# Nanobody swaps against a bacterial DUF1684 domain-containing protein

Target, a bacterial DUF1684 domain-containing protein: MNSKMKQNLVLVADNDKLIKFRKEKDKHWKEDEQSPLTEEQKKTFKRLNYFLPNPDLRFELPLLTDIPDLGKQVVIKTTGGDEQVYKRAGKIRFKVDGKEIETIVFEDPEVEQFQYYLLFKDKTTGKETYENGRMLQIEKKGDKLVVDFNYCYNPYSSYNDNWDCPITPKENTLNVEINAGEKKFI

Starting nanobody, numbered sequentially along the chain: ELQLVESGGGLVQAGGSLTVSCAASGFTISTSAIGWSRQAPGKERELVAAIFKGGSTYYADTVKGRFTISRDNAKNTLYLQMNSLKPEDTAMYYCAKITVRLNVPYLYWGQGTQVTVSG

Predicted starting complex, target first:
Amino acid sequence: MNSKMKQNLVLVADNDKLIKFRKEKDKHWKEDEQSPLTEEQKKTFKRLNYFLPNPDLRFELPLLTDIPDLGKQVVIKTTGGDEQVYKRAGKIRFKVDGKEIETIVFEDPEVEQFQYYLLFKDKTTGKETYENGRMLQIEKKGDKLVVDFNYCYNPYSSYNDNWDCPITPKENTLNVEINAGEKKFI
Amino acid sequence: ELQLVESGGGLVQAGGSLTVSCAASGFTISTSAIGWSRQAPGKERELVAAIFKGGSTYYADTVKGRFTISRDNAKNTLYLQMNSLKPEDTAMYYCAKITVRLNVPYLYWGQGTQVTVSG
Repeated sequence: MNSKMKQNLVLVADNDKLIKFRKEKDKHWKEDEQSPLTEEQKKTFKRLNYFLPNPDLRFELPLLTDIPDLGKQVVIKTTGGDEQVYKRAGKIRFKVDGKEIETIVFEDPEVEQFQYYLLFKDKTTGKETYENGRMLQIEKKGDKLVVDFNYCYNPYSSYNDNWDCPITPKENTLNVEINAGEKKFI
Repeated sequence: ELQLVESGGGLVQAGGSLTVSCAASGFTISTSAIGWSRQAPGKERELVAAIFKGGSTYYADTVKGRFTISRDNAKNTLYLQMNSLKPEDTAMYYCAKITVRLNVPYLYWGQGTQVTVSG
């Protein structure tokens, strides 16, 4: 098996994991009592809308901690006019379409498990994707963060008016298109 | 500072009615998901009714048709009207704010008000 065939098999396997995840999420949204969808929405729901898998939007990155406001609280406005408090955990740096991008990584002080998140807007925001931005839970792999935008998702407020969710801060607006993950909900 | 203060509990005969109230401060109930949980002795706390930001409601099967959740936005107050009460409705009733953080729901609740159904 030559190196090109091995590379293609790895890409297929990664897409299979992503597609399985998306199918399981669709099942959960349609069937689960704890789904964010209304009962009326569940009746007609088929699947969430996604960009095609984009392997170029998966990164393994160090968490950079040389930011002036490391660990300081940040107040994030919500769609219902309330506020939620998060912490700045650091920043990440990566390239998209030749442009270098930096953005802040958030940590939620209210959760027991230590988790890192992106809240981001980009050039698709309000067009192909939700107007208040999208979210991404960041996984750790050894010393690195796995930042895979193919798993980025809509806040519950994108589905209906029942939810009061954070609005991505202006400082988390990426000056590129992130053509991966969840698209606008129909 | 967020506060939820429940009141209106008491002793009521089976088949009777009771209204419990929750005065909210530190947030606006009309733009929040807010509801009622209850905990009977030796049992887990269960969400029995909720009203969401968009105005839709949830009721646990055990209370559907008997309980009605409502809110008075001018008073920032949540209500639970409980009709056709049964001894198994005996519980501490907690007002609960439902907050979603990064698509993870959290419940914040007050000290509760005791409802005891005799007979």

All complexes were computer models, and all binding outcomes were predicted from them rather than measured.

## CDR2 and the CDR3 arginine

Design 1 was F52Y+K53R+G54A, all in CDR2. In the parent, the starting nanobody, F52 lay against target N162 and W163, K53 touched target G80 and N162, and G54 shared a backbone hydrogen bond with target D161. The swaps were predicted to be harmless but no help, and were not kept. Y52 preserved the ring's contacts, R53 hydrogen-bonded to the target's D161 backbone, and A54 touched target D161 and N162, apparently an even trade.

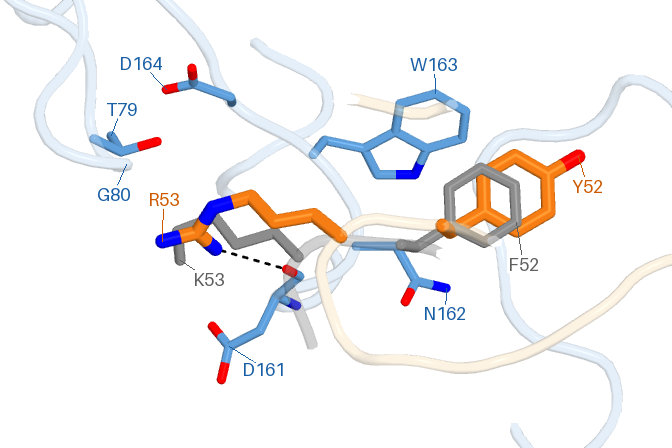
K53R and F52Y near target G80 and D161–D164, with old side chains gray, new ones orange and target residues blue. Here and below, any dashes link polar atoms that lie close in one sampled model; the text follows the consensus of the predictions, so the two can differ.

Design 2 was S56K+R101E. S56 had hydrogen-bonded to target N162, while R101, in CDR3, had formed a salt bridge with target D108 and touched target Q84, Y86 and E110. Computed binding went down sharply. No reliable complex emerged, but a glutamate facing the target's acidic D108 and E110 would plausibly be repelled.

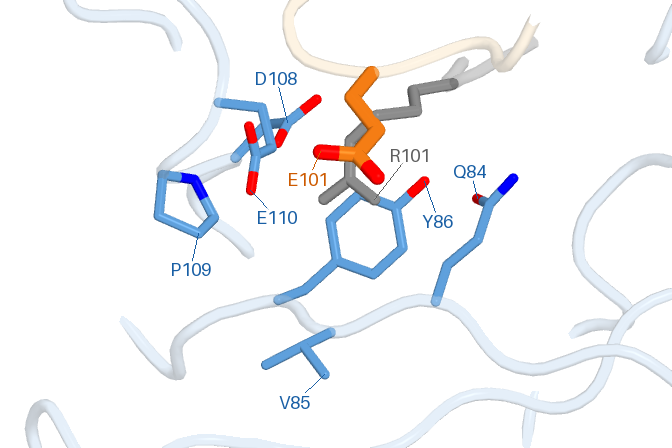
R101E laid onto the parent's pose, near target Q84, Y86, D108 and E110.

Design 3, F52D+S56K, replaced the ring beside target N162 and W163 and the serine bonded to target N162. It was expected to be a far weaker binder, and could not be placed with confidence. Aspartate is a poor substitute for a ring against tryptophan, though S56K, shared with design 2, may have contributed.

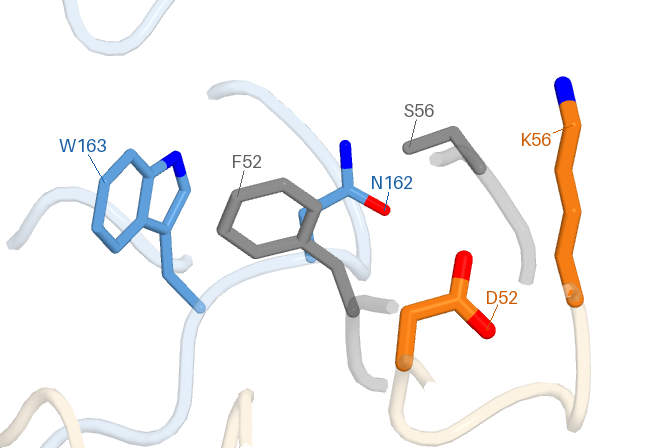
F52D and S56K near target N162 and W163.

Design 4 combined I34M+Y106R+L107E. Y106 had grazed target E110 and V111, while I34 and L107 had no lasting target contact. The set was predicted to be tolerated, without gain, and the parent stayed. R106 hydrogen-bonded to the target's E110 backbone, and M34 and E107 remained out of contact, suggesting peripheral positions.

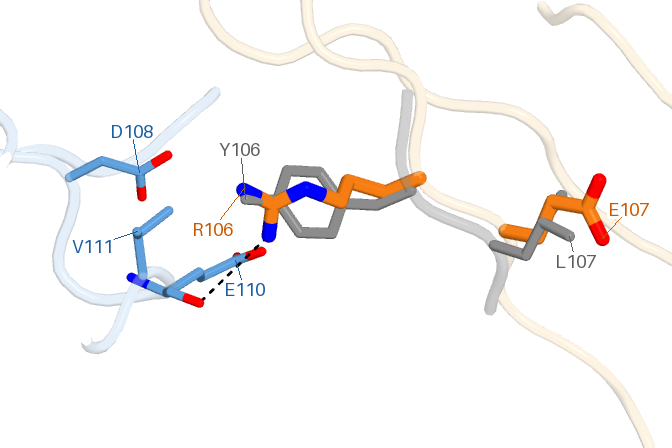
Y106R and L107E near target D108, E110 and V111.

## CDR3 and the target's hydrophobic patch

Design 5 was S56D+L102M. S56 had bonded to target N162, and L102 had rested on a hydrophobic patch of target Y86, Y117, L119 and M135. The pair was predicted to improve binding, and this design became the parent. D56 kept the hydrogen bond and fitted against target N162. M102 covered the same patch and added a backbone hydrogen bond to target Y153, while binder Y58 gained contact with target E33. Flexible methionine may have seated the loop better, but neither swap was tested alone.

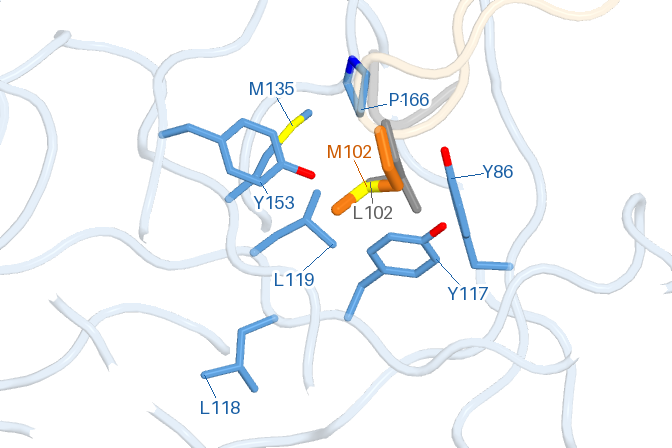
L102M among target Y86, Y117, L119, M135 and Y153.

Design 6, F52L+V100K, changed two neighbors of target W163; V100 had also touched target Y156. It was predicted to be very damaging, and its placement was uncertain. Burying a lysine between aromatic rings would probably be costly, as might losing the ring at binder position 52.

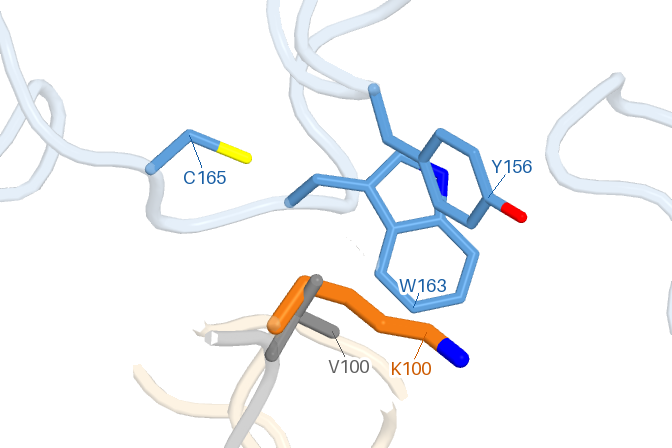
V100K near target Y156, W163 and C165.

Design 7 was T31R+M102E+N103I. T31 had brushed target G80 and D164, and M102 had covered the hydrophobic patch. N103 had nestled against target Y153, P155 and Y156, hydrogen-bonding to the backbone of target N154 and Y156. Computed binding fell steeply, leaving no trustworthy pose. Likely causes were a charge on the nonpolar patch and isoleucine's inability to replace the asparagine's hydrogen bonds.

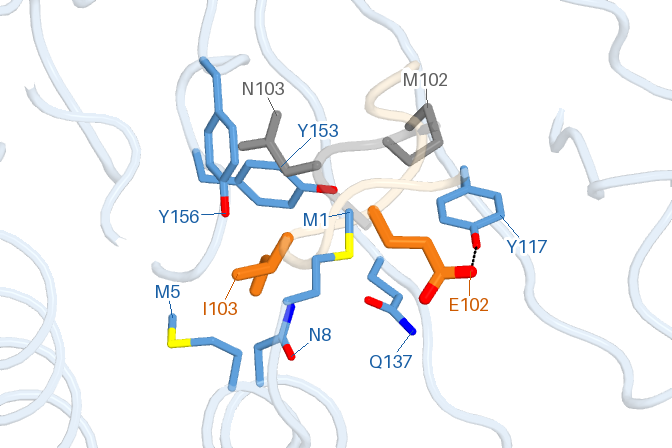
N103I and M102E with target Y117, Q137, Y153 and Y156.

Design 8 was Y58L+R101I+Y106D. Y58 had touched target E33, R101 had paired with target D108 and bonded to the target's V85 backbone, and Y106 had leaned on target V111. The swaps were predicted to impair binding severely. L58 and D106 lost steady contact, and I101 touched target Y86 and D108 without the arginine's polar bonds. The missing salt bridge probably explained part of the drop.

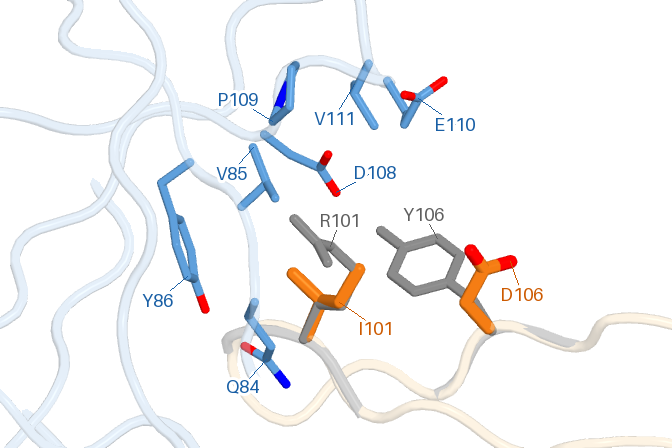
R101I and Y106D near target V85, Y86, D108, E110 and V111.

Design 9, D56T+M102V+N103T, altered the residues that had held target N162, the hydrophobic patch and the target's N154 and Y156 backbone, respectively. It was expected to be a much weaker binder. The nanobody shifted: V102 still reached the patch, but T103 touched only target Y117, and CDR2 lost its hydrogen bonds to target D161. Threonine may have been too short to anchor the loop as asparagine had.

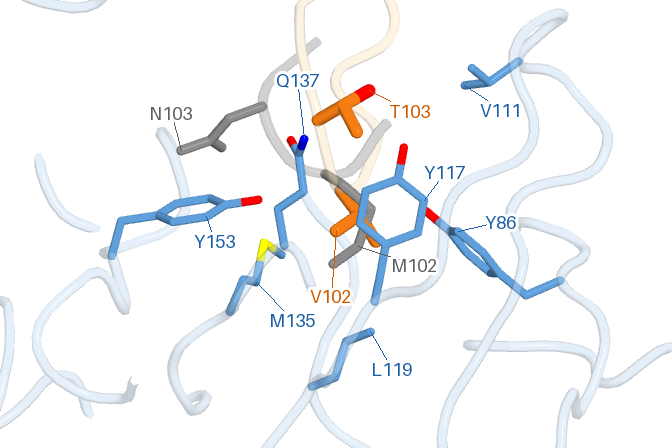
M102V and N103T among target Y86, Y117, L119, M135 and Y153.

Design 10 was Y58H+M102V+N103I. Y58 had met target E33, M102 the hydrophobic patch, and N103 the target's Y153–Y156 stretch. The combination was predicted to be very harmful, and no dependable pose was found. Every design replacing N103 had fared badly, suggesting that its amide mattered, although each also changed M102.

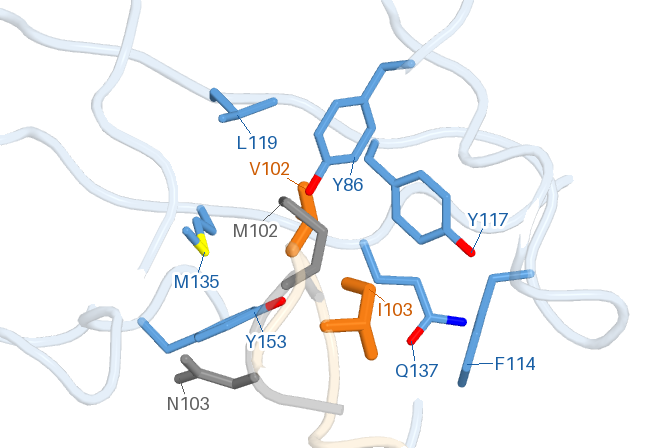
M102V and N103I with target Y86, Y117, L119, M135 and Y153.

## CDR2 and the target's D161–D164 loop

Design 11 was F52H+G55A+R101K. F52 had lain against target N162 and W163, G55 had skimmed target N162, and R101 had spanned target Q84, Y86, D108 and E110. Computed binding went down. H52 and A55 kept the old contacts, while K101 retained the salt bridge but lost target Y86 and E110. Arginine's broad, flat tip may therefore have offered more than charge, though the more polar histidine could also have cost something.

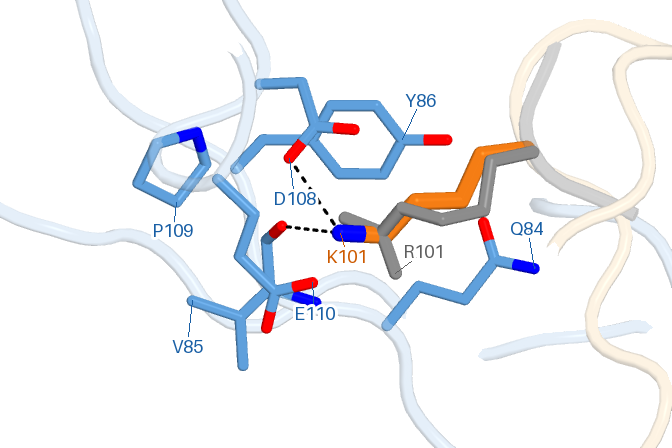
R101K near target Q84, V85, Y86, D108 and E110.

Design 12, F52T+D56I, replaced the ring against target W163 and the aspartate bonded to target N162. It was predicted to be strongly damaging. T52 hydrogen-bonded to target N162 but no longer reached the tryptophan, and I56 made only a nonpolar contact. Binder K53 and G54 lost their bonds to the target's D161 backbone, suggesting that CDR2 had loosened.

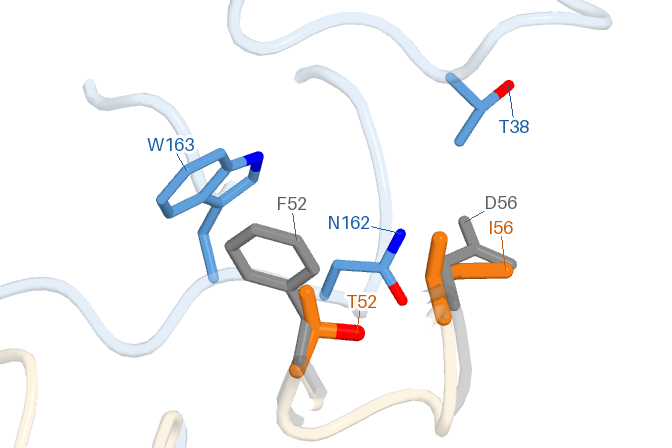
F52T and D56I near target T38, N162 and W163.

Design 13 was F52V+G54Y. F52 had touched target N162 and W163, and the G54 backbone had bonded to target D161 and N162. Computed binding dropped a long way. V52 made no lasting contact, and Y54 rested on target D161 without those hydrogen bonds. Valine was probably too small for its site, and tyrosine possibly too bulky for its own.

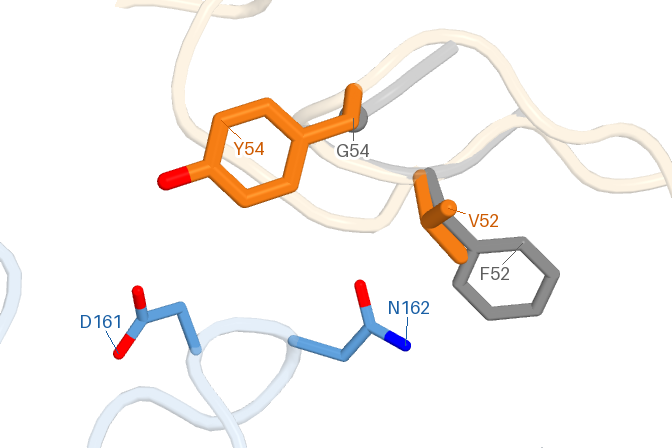
G54Y and F52V near target D161 and N162, with the parent laid onto the new pose.

Design 14, F52Y+G54A, changed the same two residues facing target D161–W163. It was predicted to be advantageous and became the parent. Y52 kept the ring's contacts, while A54 fitted against target D161 and N162 and retained the backbone bond to the latter. Keeping a ring and adding just a methyl group plausibly tightened the fit. The same swaps had brought no gain alongside K53R in design 1, so their value seemed to depend on the surrounding sequence.

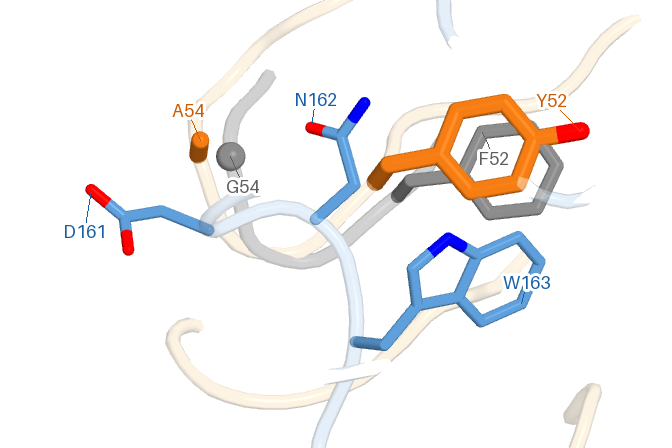
G54A and F52Y near target D161, N162 and W163.

Design 15 was K53R+T99V+Y106V. K53 had touched target G80 and N162, T99 had grazed target Q84, and Y106 had leaned on target V111. Computed binding went up, and all three swaps were carried forward. R53 lay along target N162, W163 and D164 and hydrogen-bonded to the target's D161 backbone, while both valines made only faint contact. Arginine's fit to this acidic loop was the likeliest reason, although it was not isolated and design 1 had included it without gain.

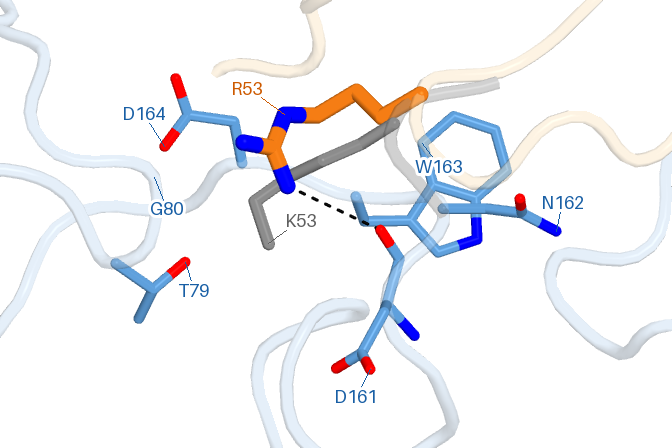
K53R near target G80, D161, N162, W163 and D164.

Design 16 was Y52E+G55H. Y52 had rested on target N162 and W163, and G55 had skimmed target N162. The pair was predicted to impair binding greatly. Neither new residue held a steady contact, and binder D56 lost its hold on target N162. Again, CDR2 appeared to depend on an aromatic ring at position 52.

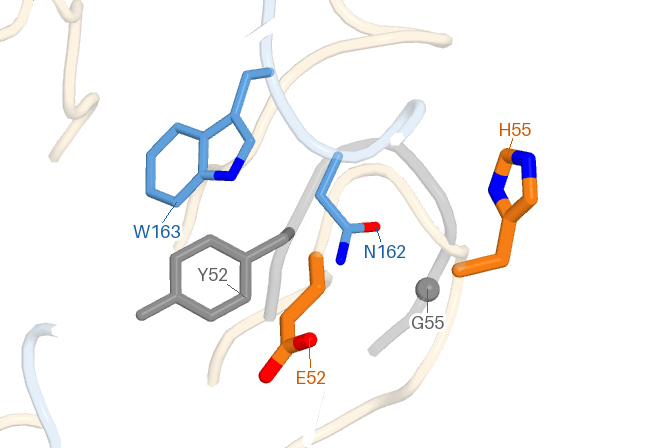
Y52E and G55H near target N162 and W163.

## The nonpolar side chains of CDR3

Design 17 was M102L+V104I. M102 had covered the hydrophobic patch, and V104 had brushed target Y117. Computed binding was essentially unchanged, so the parent stayed. I104 touched target V111, and L102 reproduced methionine's contacts, including the backbone bond to target Y153. This suggested that the gain in design 5 need not have come from methionine.

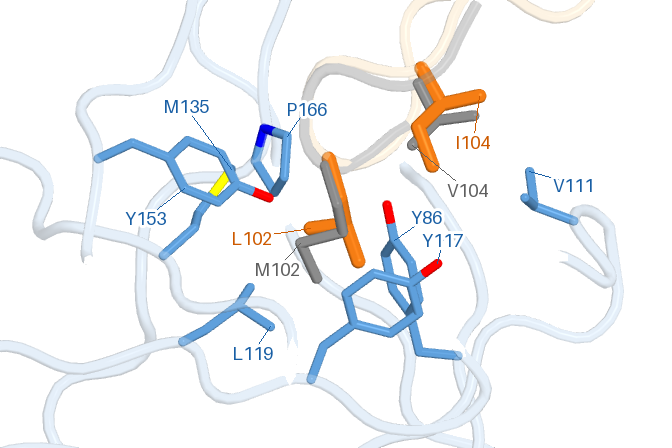
M102L and V104I among target Y86, V111, Y117, L119, M135 and Y153.

Design 18 was V100L+V106I. V100 had sat against target Y156 and W163, with a backbone bond to target Q84, and V106 had grazed target V111. The swaps were predicted to be tolerated, without benefit, and were not kept. Both new residues repeated the old contacts, so these sites apparently had room for slightly larger nonpolar side chains.

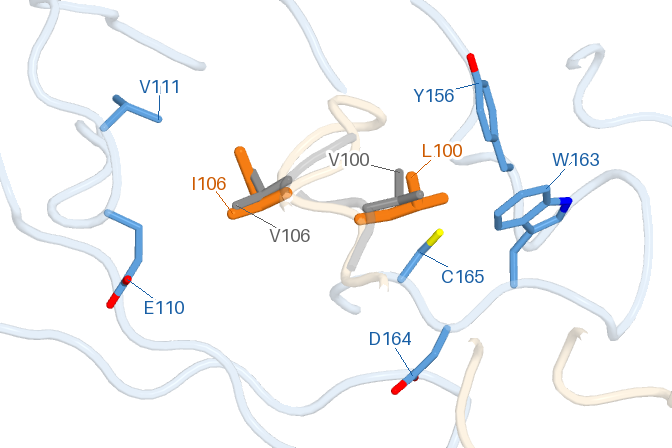
V100L and V106I near target E110, V111, Y156 and W163.

## The whole interface

Design 15 was the best overall. It carried F52Y+K53R+G54A+S56D+T99V+L102M+Y106V, had a confidently modeled interface, and was expected to be a far stronger binder than the starting nanobody.

Final sequence: ELQLVESGGGLVQAGGSLTVSCAASGFTISTSAIGWSRQAPGKERELVAAIYRAGDTYYADTVKGRFTISRDNAKNTLYLQMNSLKPEDTAMYYCAKIVVRMNVPVLYWGQGTQVTVSG

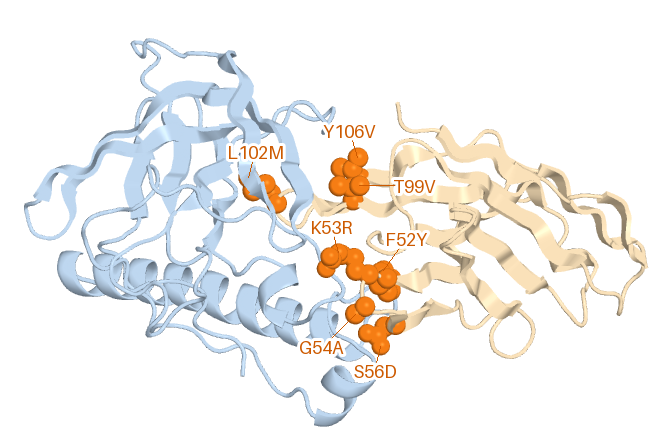
The final complex, with the target pale blue, the binder pale orange and side chains that differ from the start as orange spheres.

In the binder's CDR3, the predictions favored valine or leucine at 100 against target Y156 and W163, arginine at 101 beside target D108, methionine or leucine at 102 on the hydrophobic patch, and asparagine at 103 to bond with the target's backbone. Binder position 106 was more permissive.

In CDR2, they favored tyrosine or phenylalanine at 52 against target N162 and W163. The supporting binder residues were arginine or lysine at 53, alanine or glycine at 54, and a short hydrogen-bonding side chain such as aspartate at 56.

Because swaps came in groups, these single-position preferences remained inferences. The predictions argued against removing the binder's ring at 52, adding bulk at 54, placing lysine at 56, putting charge at 100 or 102, and giving up R101 or N103.